# Antibody Fv variants against a YdhG-like protein

Target, a YdhG-like domain-containing protein from Bacteroidota: MEALENYYLNKTEPNQSCLLALRSIILNQDKDINETQKWGMPCFCYKKKIFCYLWTNKKTNEPYILMVEGKLLDFPELEEGDRKKMKVLKVNPNQDLPIKTIETILQKALEFYRI

Starting Fv: VH: EVQLVQSGAEVKKPGESLKISCKGSGYQFKDYAIGWVRQMPGKGLEWMGIIFPSESYIRYSPSFQGQVTISADKSITTAYLQWSSLKASDTAMYYCARMPQFLLGGDLHWGQGTLVTVSS VL: DIVMTQTPLSSPVTLGQPASISCRSSQSLLYSNGNNGLYWLQQRPGQPPRLLIYEASNRASGVPDRFSGSGAGTDFTLKISRVEAEDVGVYYCMQDLQNPVTFGGGTKVEIK

A model of the two together, with the target as the first chain:
Amino acid sequence: MEALENYYLNKTEPNQSCLLALRSIILNQDKDINETQKWGMPCFCYKKKIFCYLWTNKKTNEPYILMVEGKLLDFPELEEGDRKKMKVLKVNPNQDLPIKTIETILQKALEFYRI
Amino acid sequence: EVQLVQSGAEVKKPGESLKISCKGSGYQFKDYAIGWVRQMPGKGLEWMGIIFPSESYIRYSPSFQGQVTISADKSITTAYLQWSSLKASDTAMYYCARMPQFLLGGDLHWGQGTLVTVSS
Amino acid sequence: DIVMTQTPLSSPVTLGQPASISCRSSQSLLYSNGNNGLYWLQQRPGQPPRLLIYEASNRASGVPDRFSGSGAGTDFTLKISRVEAEDVGVYYCMQDLQNPVTFGGGTKVEIK
């Protein structure tokens, strides 16, 4: 708990508020989503399986959601980069969150975890 | 099969630089974090730090922050551990490990180790 | 840092008899999803560490069923039901919940 809260509280605005809003959005997608951590970084599980990570870009400190089963998702908002499995949803902390788009992607991803 | 092959043993003098390597094969290198562990002669395991290459995520144990550099070259599936100036107290076995990233199965795999001997 | 305390430091056992190793963490390793971030490693003389148990109680692939892990939260146990000659070595607990990753001090299992 303390290490996880420190992750969020040690971020500067607007990144801190953006991360906290994204945290809430992810947790509200399903009652079986739980927040945990690896190496002091937040990750979210559907039951016991890691579903996504909520991290920041090293250069810009801007938030992004890292979808673990990204290769199963076909959305223009998701970027593969040089990854093989995972995809990134970048979030601009200086604009209103595209909540509907984020929720659509998260719900589609959850379909693969519910089977 | 998952393999982590480390560079060969090194004999060095204090003040010299050194870069040792850990080459991963049999898996998607970019999808896993690599940790580095020190084992001084006759002692237990000590965590040095971790790198997750695709995310450029690097974290050091406080005891090793500023003492070593961890890096990776994704194009050749290789992680590195580097000293700019070795000390005699750096004499140890150094292991790399592919860290479990998912809450499934035994994903933790170890390299064979690199013995570094630093003596005047 | 999460401190991992192992007992005993040395466990000499008669061949074929059980061994029990304790690991206590300074903070709970239990996640809200019910998993424990606790691993058991075996290091035979002159060899790299080998994963035995992940998430406190699950045997890694190829690990004999005489090895079992139990416990939750802050108190964990590794048991070897019948020690064999190849089980000689040092056993470590490990957590990867927080940075830094930390290890127990190790328990040496040897045949007496």

Numbering is sequential along each chain. Antibody residues are marked heavy or light, and unmarked residues belong to the target. All structures and outcomes are computed, so each verdict on binding is a prediction drawn from a modeled interface.

The site centers on the target's loop residue W39, which lies against heavy A33, heavy I50, heavy M99 and light N99. Light D96 and light L97 hydrogen-bond to it backbone to backbone, and light D96 also forms a salt bridge with K38. CDR-H2 covers the strand residues M41, W55, Y64 and L66, and the heavy chain also reaches the loop from D82 to M86, where heavy E55 pairs with R83. Each mutant is built on the template, meaning the best design so far.

Mutant 1. The heavy R59K variant, set against the template, is predicted to be a roughly equivalent binder. This CDR-H2 arginine has no persistent contact in the starting model, and lysine only grazes W39, G40 and M41. Keeping the charge at a loosely engaged position probably changes little, and the template stands.

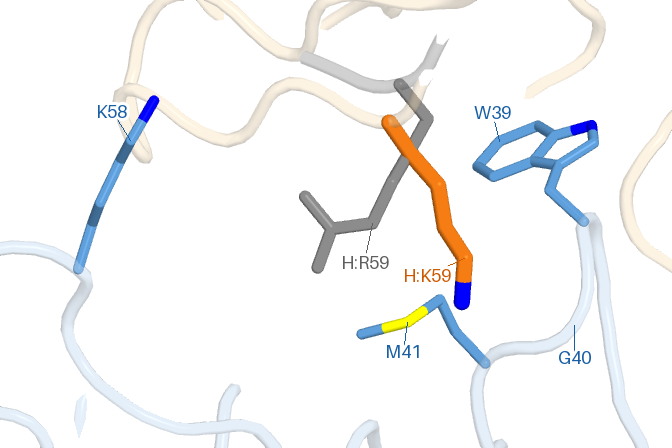
Heavy R59K near target W39, G40 and M41, with the old side chain gray, the new one orange and target residues blue. Only one of the repeated predictions is pictured each time, with dashes for its possible hydrogen bonds; the discussion ignores those that don't recur across predictions.

Mutant 2. Following light L97F, predicted binding is reduced. The CDR-L3 leucine rests against Q37 while its backbone bonds to W39. The mutant cannot be placed reliably on the target, so it is only an inference that the larger ring disturbs this backbone pairing. Leucine stays.

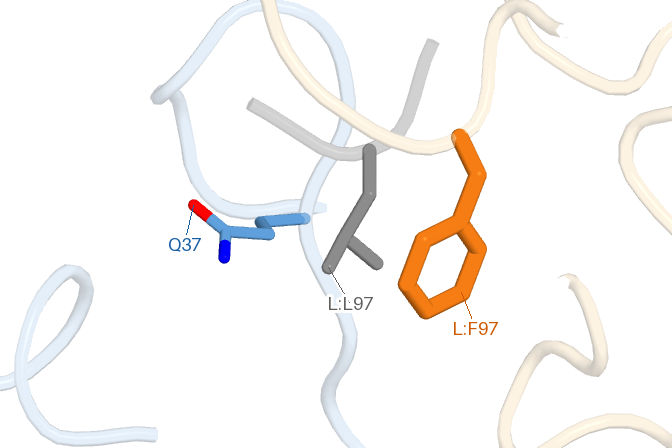
Light L97F beside target Q37.

Mutant 3. It seems that heavy D31G/light Q98R is unfavorable to modeled binding. In the template, heavy D31 brushes K84, K85 and M86, and light Q98 leans on the helical A3. Removing an acid beside two lysines could be costly, as could adding a long cation by A3. With two replacements and an uncertain mutant structure, neither can be singled out, and neither is kept.

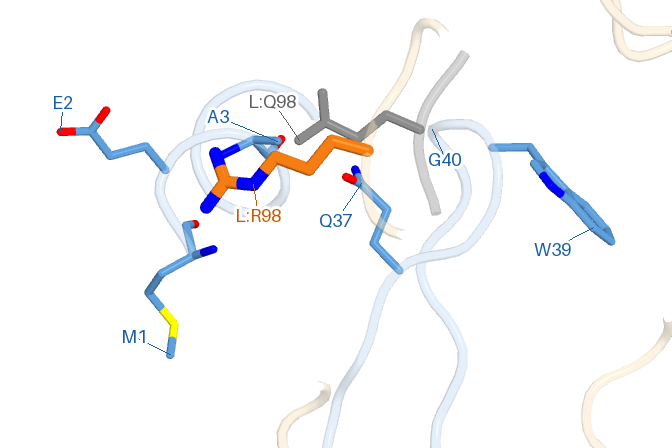
Light Q98R with target A3, Q37 and W39 nearby.

Mutant 4. The light D96Q/L97I variant is expected to bind more weakly than the template. Glutamine lacks the charge that pairs light D96 with K38, and isoleucine puts a branch next to a backbone that bonds to W39. Either might explain the loss, but there is no dependable geometry to check them against. The pair is dropped.

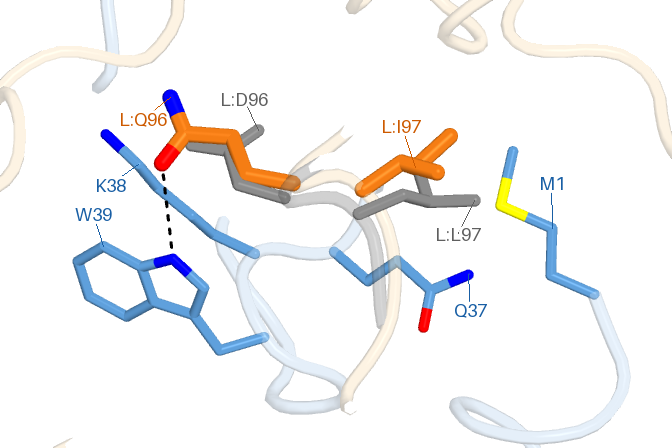
Light D96Q/L97I alongside target Q37, K38 and W39.

Mutant 5. With heavy P100R, computed binding falls. The proline has only glancing contact with K38 and W39, and the mutant's placement is unresolved, so contacts do not explain the result. Proline may help shape CDR-H3, or arginine may be unwelcome on this lysine-rich surface. The template is unchanged.

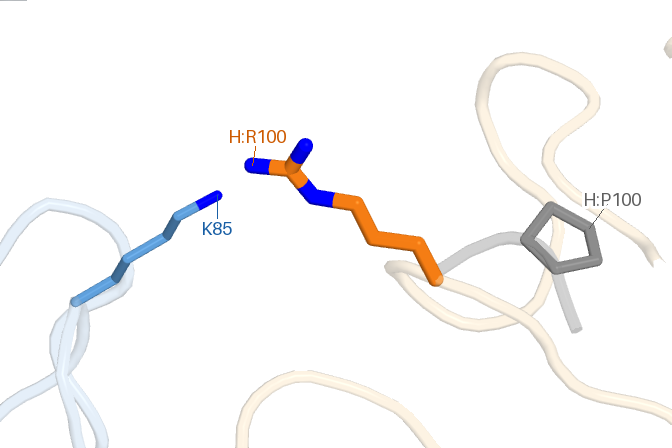
Heavy P100R near target K85.

Mutant 6. Heavy Q101M, placed in the template, appears strongly favorable to predicted binding. The CDR-H3 glutamine merely skims target I50, Y53 and M86. Methionine settles against W39, Y53 and M86 and hydrogen-bonds to Y53 through its backbone. A flexible, nonpolar chain plausibly fills this hydrophobic patch better than an amide that needs polar partners. Nearby, heavy D31 now lies against K84 and bonds to the backbone of K84 and K85, while heavy K30 loses its bond to D82. This mutant becomes the template.

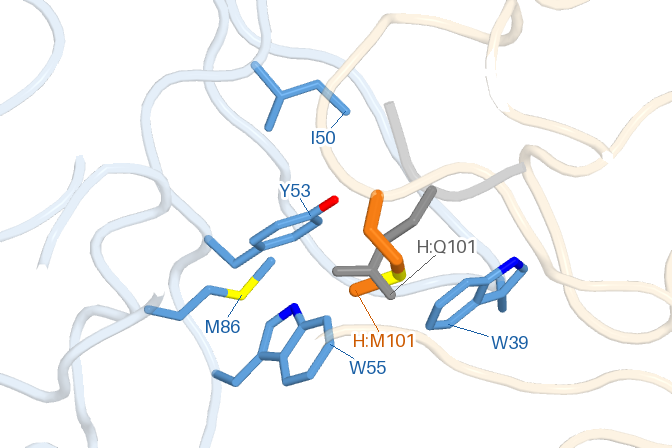
Heavy Q101M among target W39, Y53 and M86.

Mutant 7. The heavy D31K/A33I variant is predicted to be a far weaker binder than the template. Heavy D31 now bonds to the backbone of K84, K85 and M86, and lysine would bring positive charge to that basic loop. Isoleucine may also crowd W39 where the small heavy A33 fits. No trustworthy structure emerges, the two effects cannot be separated, and both replacements are discarded.

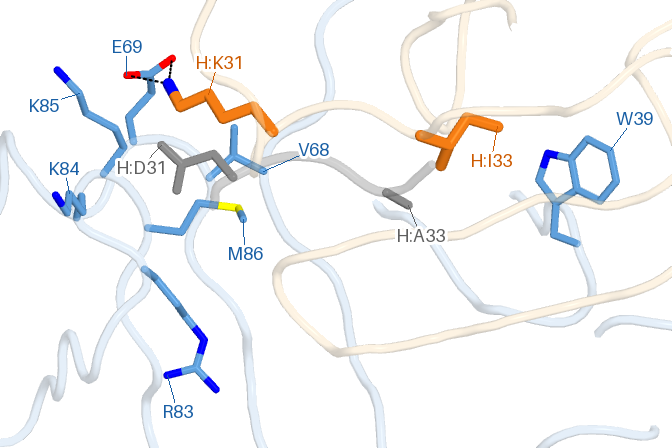
Heavy D31K/A33I with target W39, K84, K85 and M86.

Mutant 8. Following heavy Y57L/light S32G, modeled binding is enhanced. The tyrosine bonds to the W39 backbone and touches W39, M41 and K58, whereas leucine gives up the bond and lies against M41 and W55. Heavy F52 gains contact with W39 and M41, and heavy S54 bonds to R83, although heavy A33 leaves W39 and heavy F102 loses a backbone bond to target I50. Light position 32 stays marginal, near N34 and E35. Better hydrophobic packing by CDR-H2 is a plausible reason, but neither replacement is tested alone. Both enter the template.

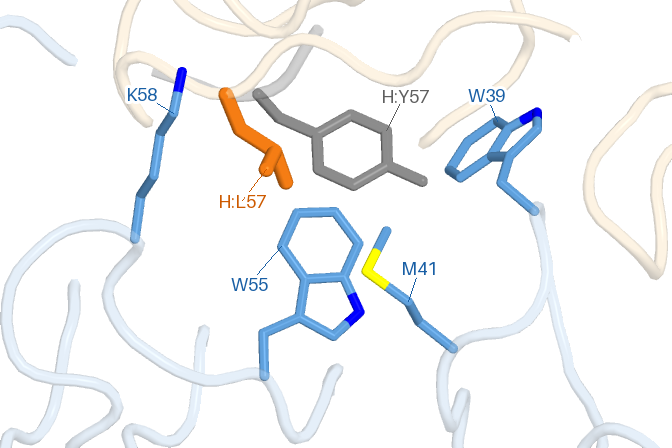
Heavy Y57L among target W39, M41, W55 and K58.

Mutant 9. Light L97S seems inconsequential for predicted binding. Serine loses the contact with Q37 but keeps the backbone bonds to W39 and G40, while several heavy-chain contacts are exchanged. Taken with the phenylalanine result, this suggests a position that works through its backbone and accepts a small side chain more readily than a bulky one. The template keeps leucine.

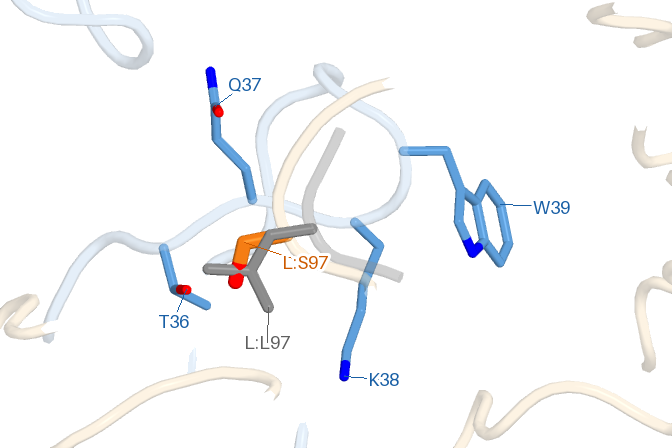
Light L97S beside target Q37, K38 and W39.

Mutant 10. The heavy D31F variant, set against the template, is computed to be a much weaker binder. Phenylalanine cannot reproduce the aspartate's hydrogen bonds to the backbone of K84, K85 and M86, and it offers the lysines no countercharge. Where the ring ends up is uncertain, but this single replacement supports an important role for the aspartate, which is retained.

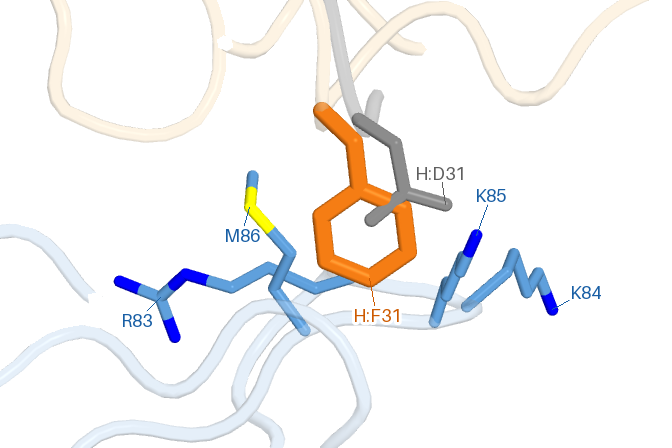
Heavy D31F, laid onto the earlier design's pose, with target R83, K84, K85 and M86.

Mutant 11. After heavy I50V/E55R, predicted binding is greatly reduced. Heavy E55 lies across W55, Y64 and L66, hydrogen-bonds to Y64 and forms the salt bridge with R83. Arginine would set like charges together, while valine shortens a side chain that touches W39. Charge reversal is the likelier cause on chemical grounds, but it is not isolated and the mutant's contacts cannot be read. Neither replacement is kept.

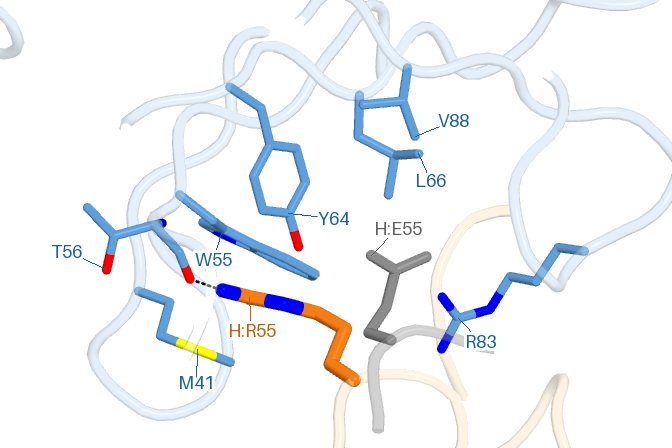
Heavy E55R near target W55, Y64, L66 and R83.

Mutant 12. It appears that heavy F52I is favorable to modeled binding. Phenylalanine touches W39, M41 and W55, and isoleucine keeps just the two tryptophans. Heavy A33 regains W39, while the bonds from heavy D31 to M86 and from heavy S54 to R83 disappear. The contacts alone do not explain the gain, though a more compact side chain may let W39 seat better. The replacement joins the template.

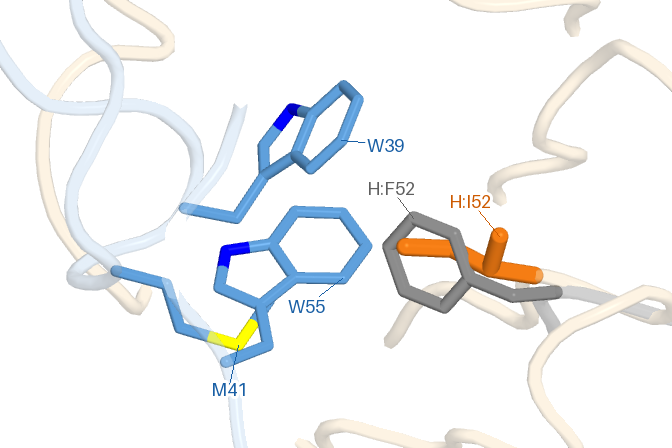
Heavy F52I with target W39, M41 and W55.

Mutant 13. The heavy L57T/F102I variant is predicted to bind about as well as the template. Threonine keeps M41 but loses W55, and isoleucine keeps V68 and K85 but loses M86. Some light-chain contacts with K38, K47 and K48 also lapse. The smaller side chains apparently preserve enough packing, but bring no advantage and are not adopted.

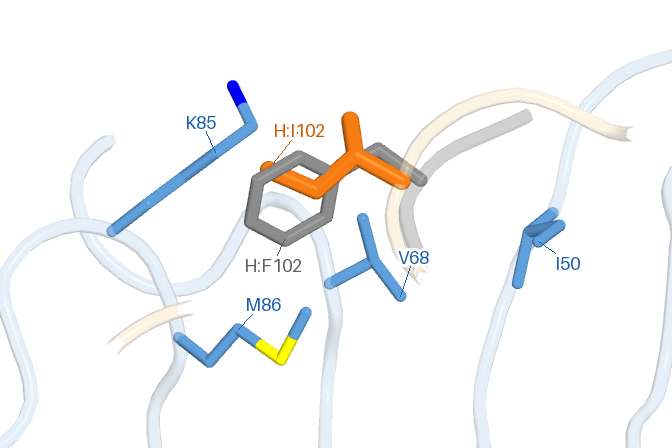
Heavy F102I among target I50, V68, K85 and M86.

Mutant 14. Following heavy F102L, computed binding is essentially unaltered. Leucine holds M86 and releases V68 and K85, the reverse of isoleucine, while light D96 shifts its packing from K38 to W39. This CDR-H3 position seems to accept several hydrophobic shapes without needing a ring. Phenylalanine remains.

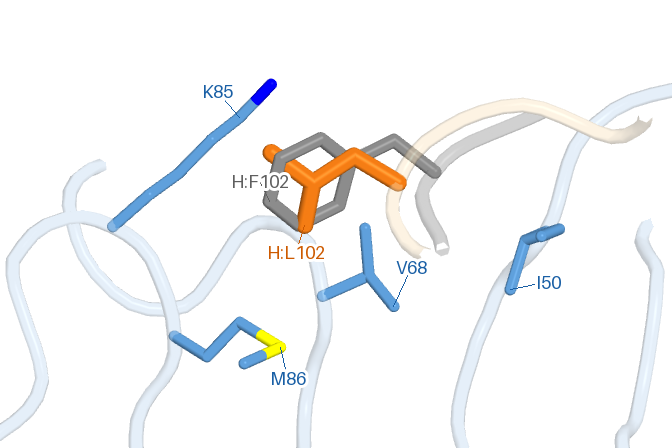
Heavy F102L among target I50, V68, K85 and M86.

Mutant 15. Light N35D, placed in the template, looks neutral for predicted binding. The CDR-L1 asparagine rests against K48, and aspartate turns that contact into a salt bridge. New contacts form elsewhere with target T36, K49 and I50, but light Y39 loses its hydrogen bond to K38. The ion pair may barely repay the cost of shedding water, and the template stays as it is.

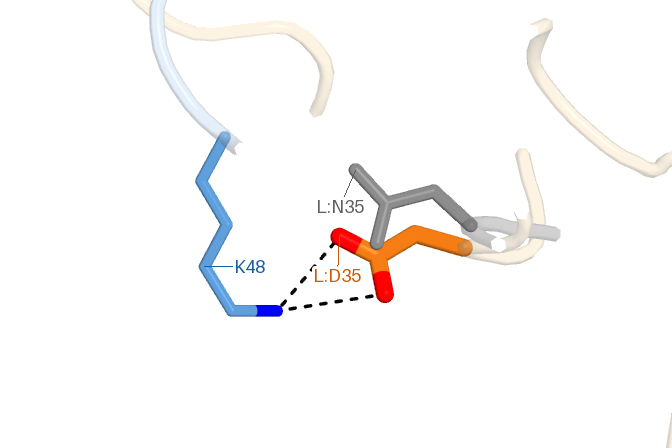
Light N35D beside target K48.

Mutant 16. The light N35E variant is modeled as roughly equivalent to the template. The longer glutamate both lies against K48 and pairs with its charge, and again the bond from light Y39 to K38 is lost. With either acid, that loss or desolvation may offset the new salt bridge. Asparagine is retained.

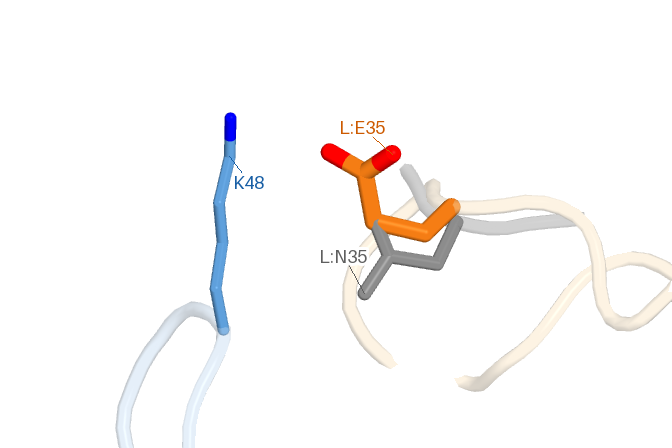
Light N35E beside target K48.

The best design overall is mutant 12, which carries heavy F52I/Y57L/Q101M and light S32G and is predicted to bind far better than the starting Fv.

Final Fv: VH: EVQLVQSGAEVKKPGESLKISCKGSGYQFKDYAIGWVRQMPGKGLEWMGIIIPSESLIRYSPSFQGQVTISADKSITTAYLQWSSLKASDTAMYYCARMPMFLLGGDLHWGQGTLVTVSS VL: DIVMTQTPLSSPVTLGQPASISCRSSQSLLYGNGNNGLYWLQQRPGQPPRLLIYEASNRASGVPDRFSGSGAGTDFTLKISRVEAEDVGVYYCMQDLQNPVTFGGGTKVEIK

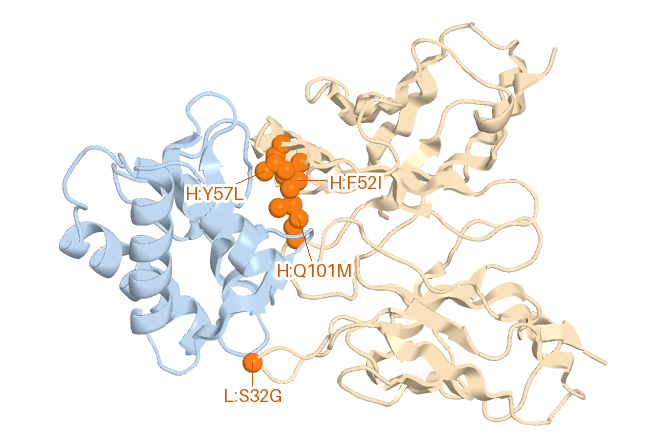
The whole final complex, with the target pale blue, the binder pale orange and side chains that differ from the start as orange spheres.

Against this target, the predictions favor aliphatic side chains over the surface formed by W39, M41, Y53, W55 and M86. The clearest cases are methionine at heavy 101 and isoleucine at heavy 52, while leucine at heavy 57 is supported only in combination with light S32G. Around that core they favor keeping three acids: heavy D31 at the backbone of K84 and K85, heavy E55 at Y64 and R83, and light D96 at K38. The evidence for the last two comes from double mutants.

The models also favor keeping proline at heavy 100, the backbone pairing of CDR-L3 with W39 and G40, and probably a small residue at heavy 33. Heavy 102 tolerates other hydrophobic side chains, and a salt bridge from light 35 to K48 adds no predicted benefit. They disfavor aromatic rings at heavy 31 and light 97, and every mutant that adds positive charge against this basic site is predicted to bind more weakly.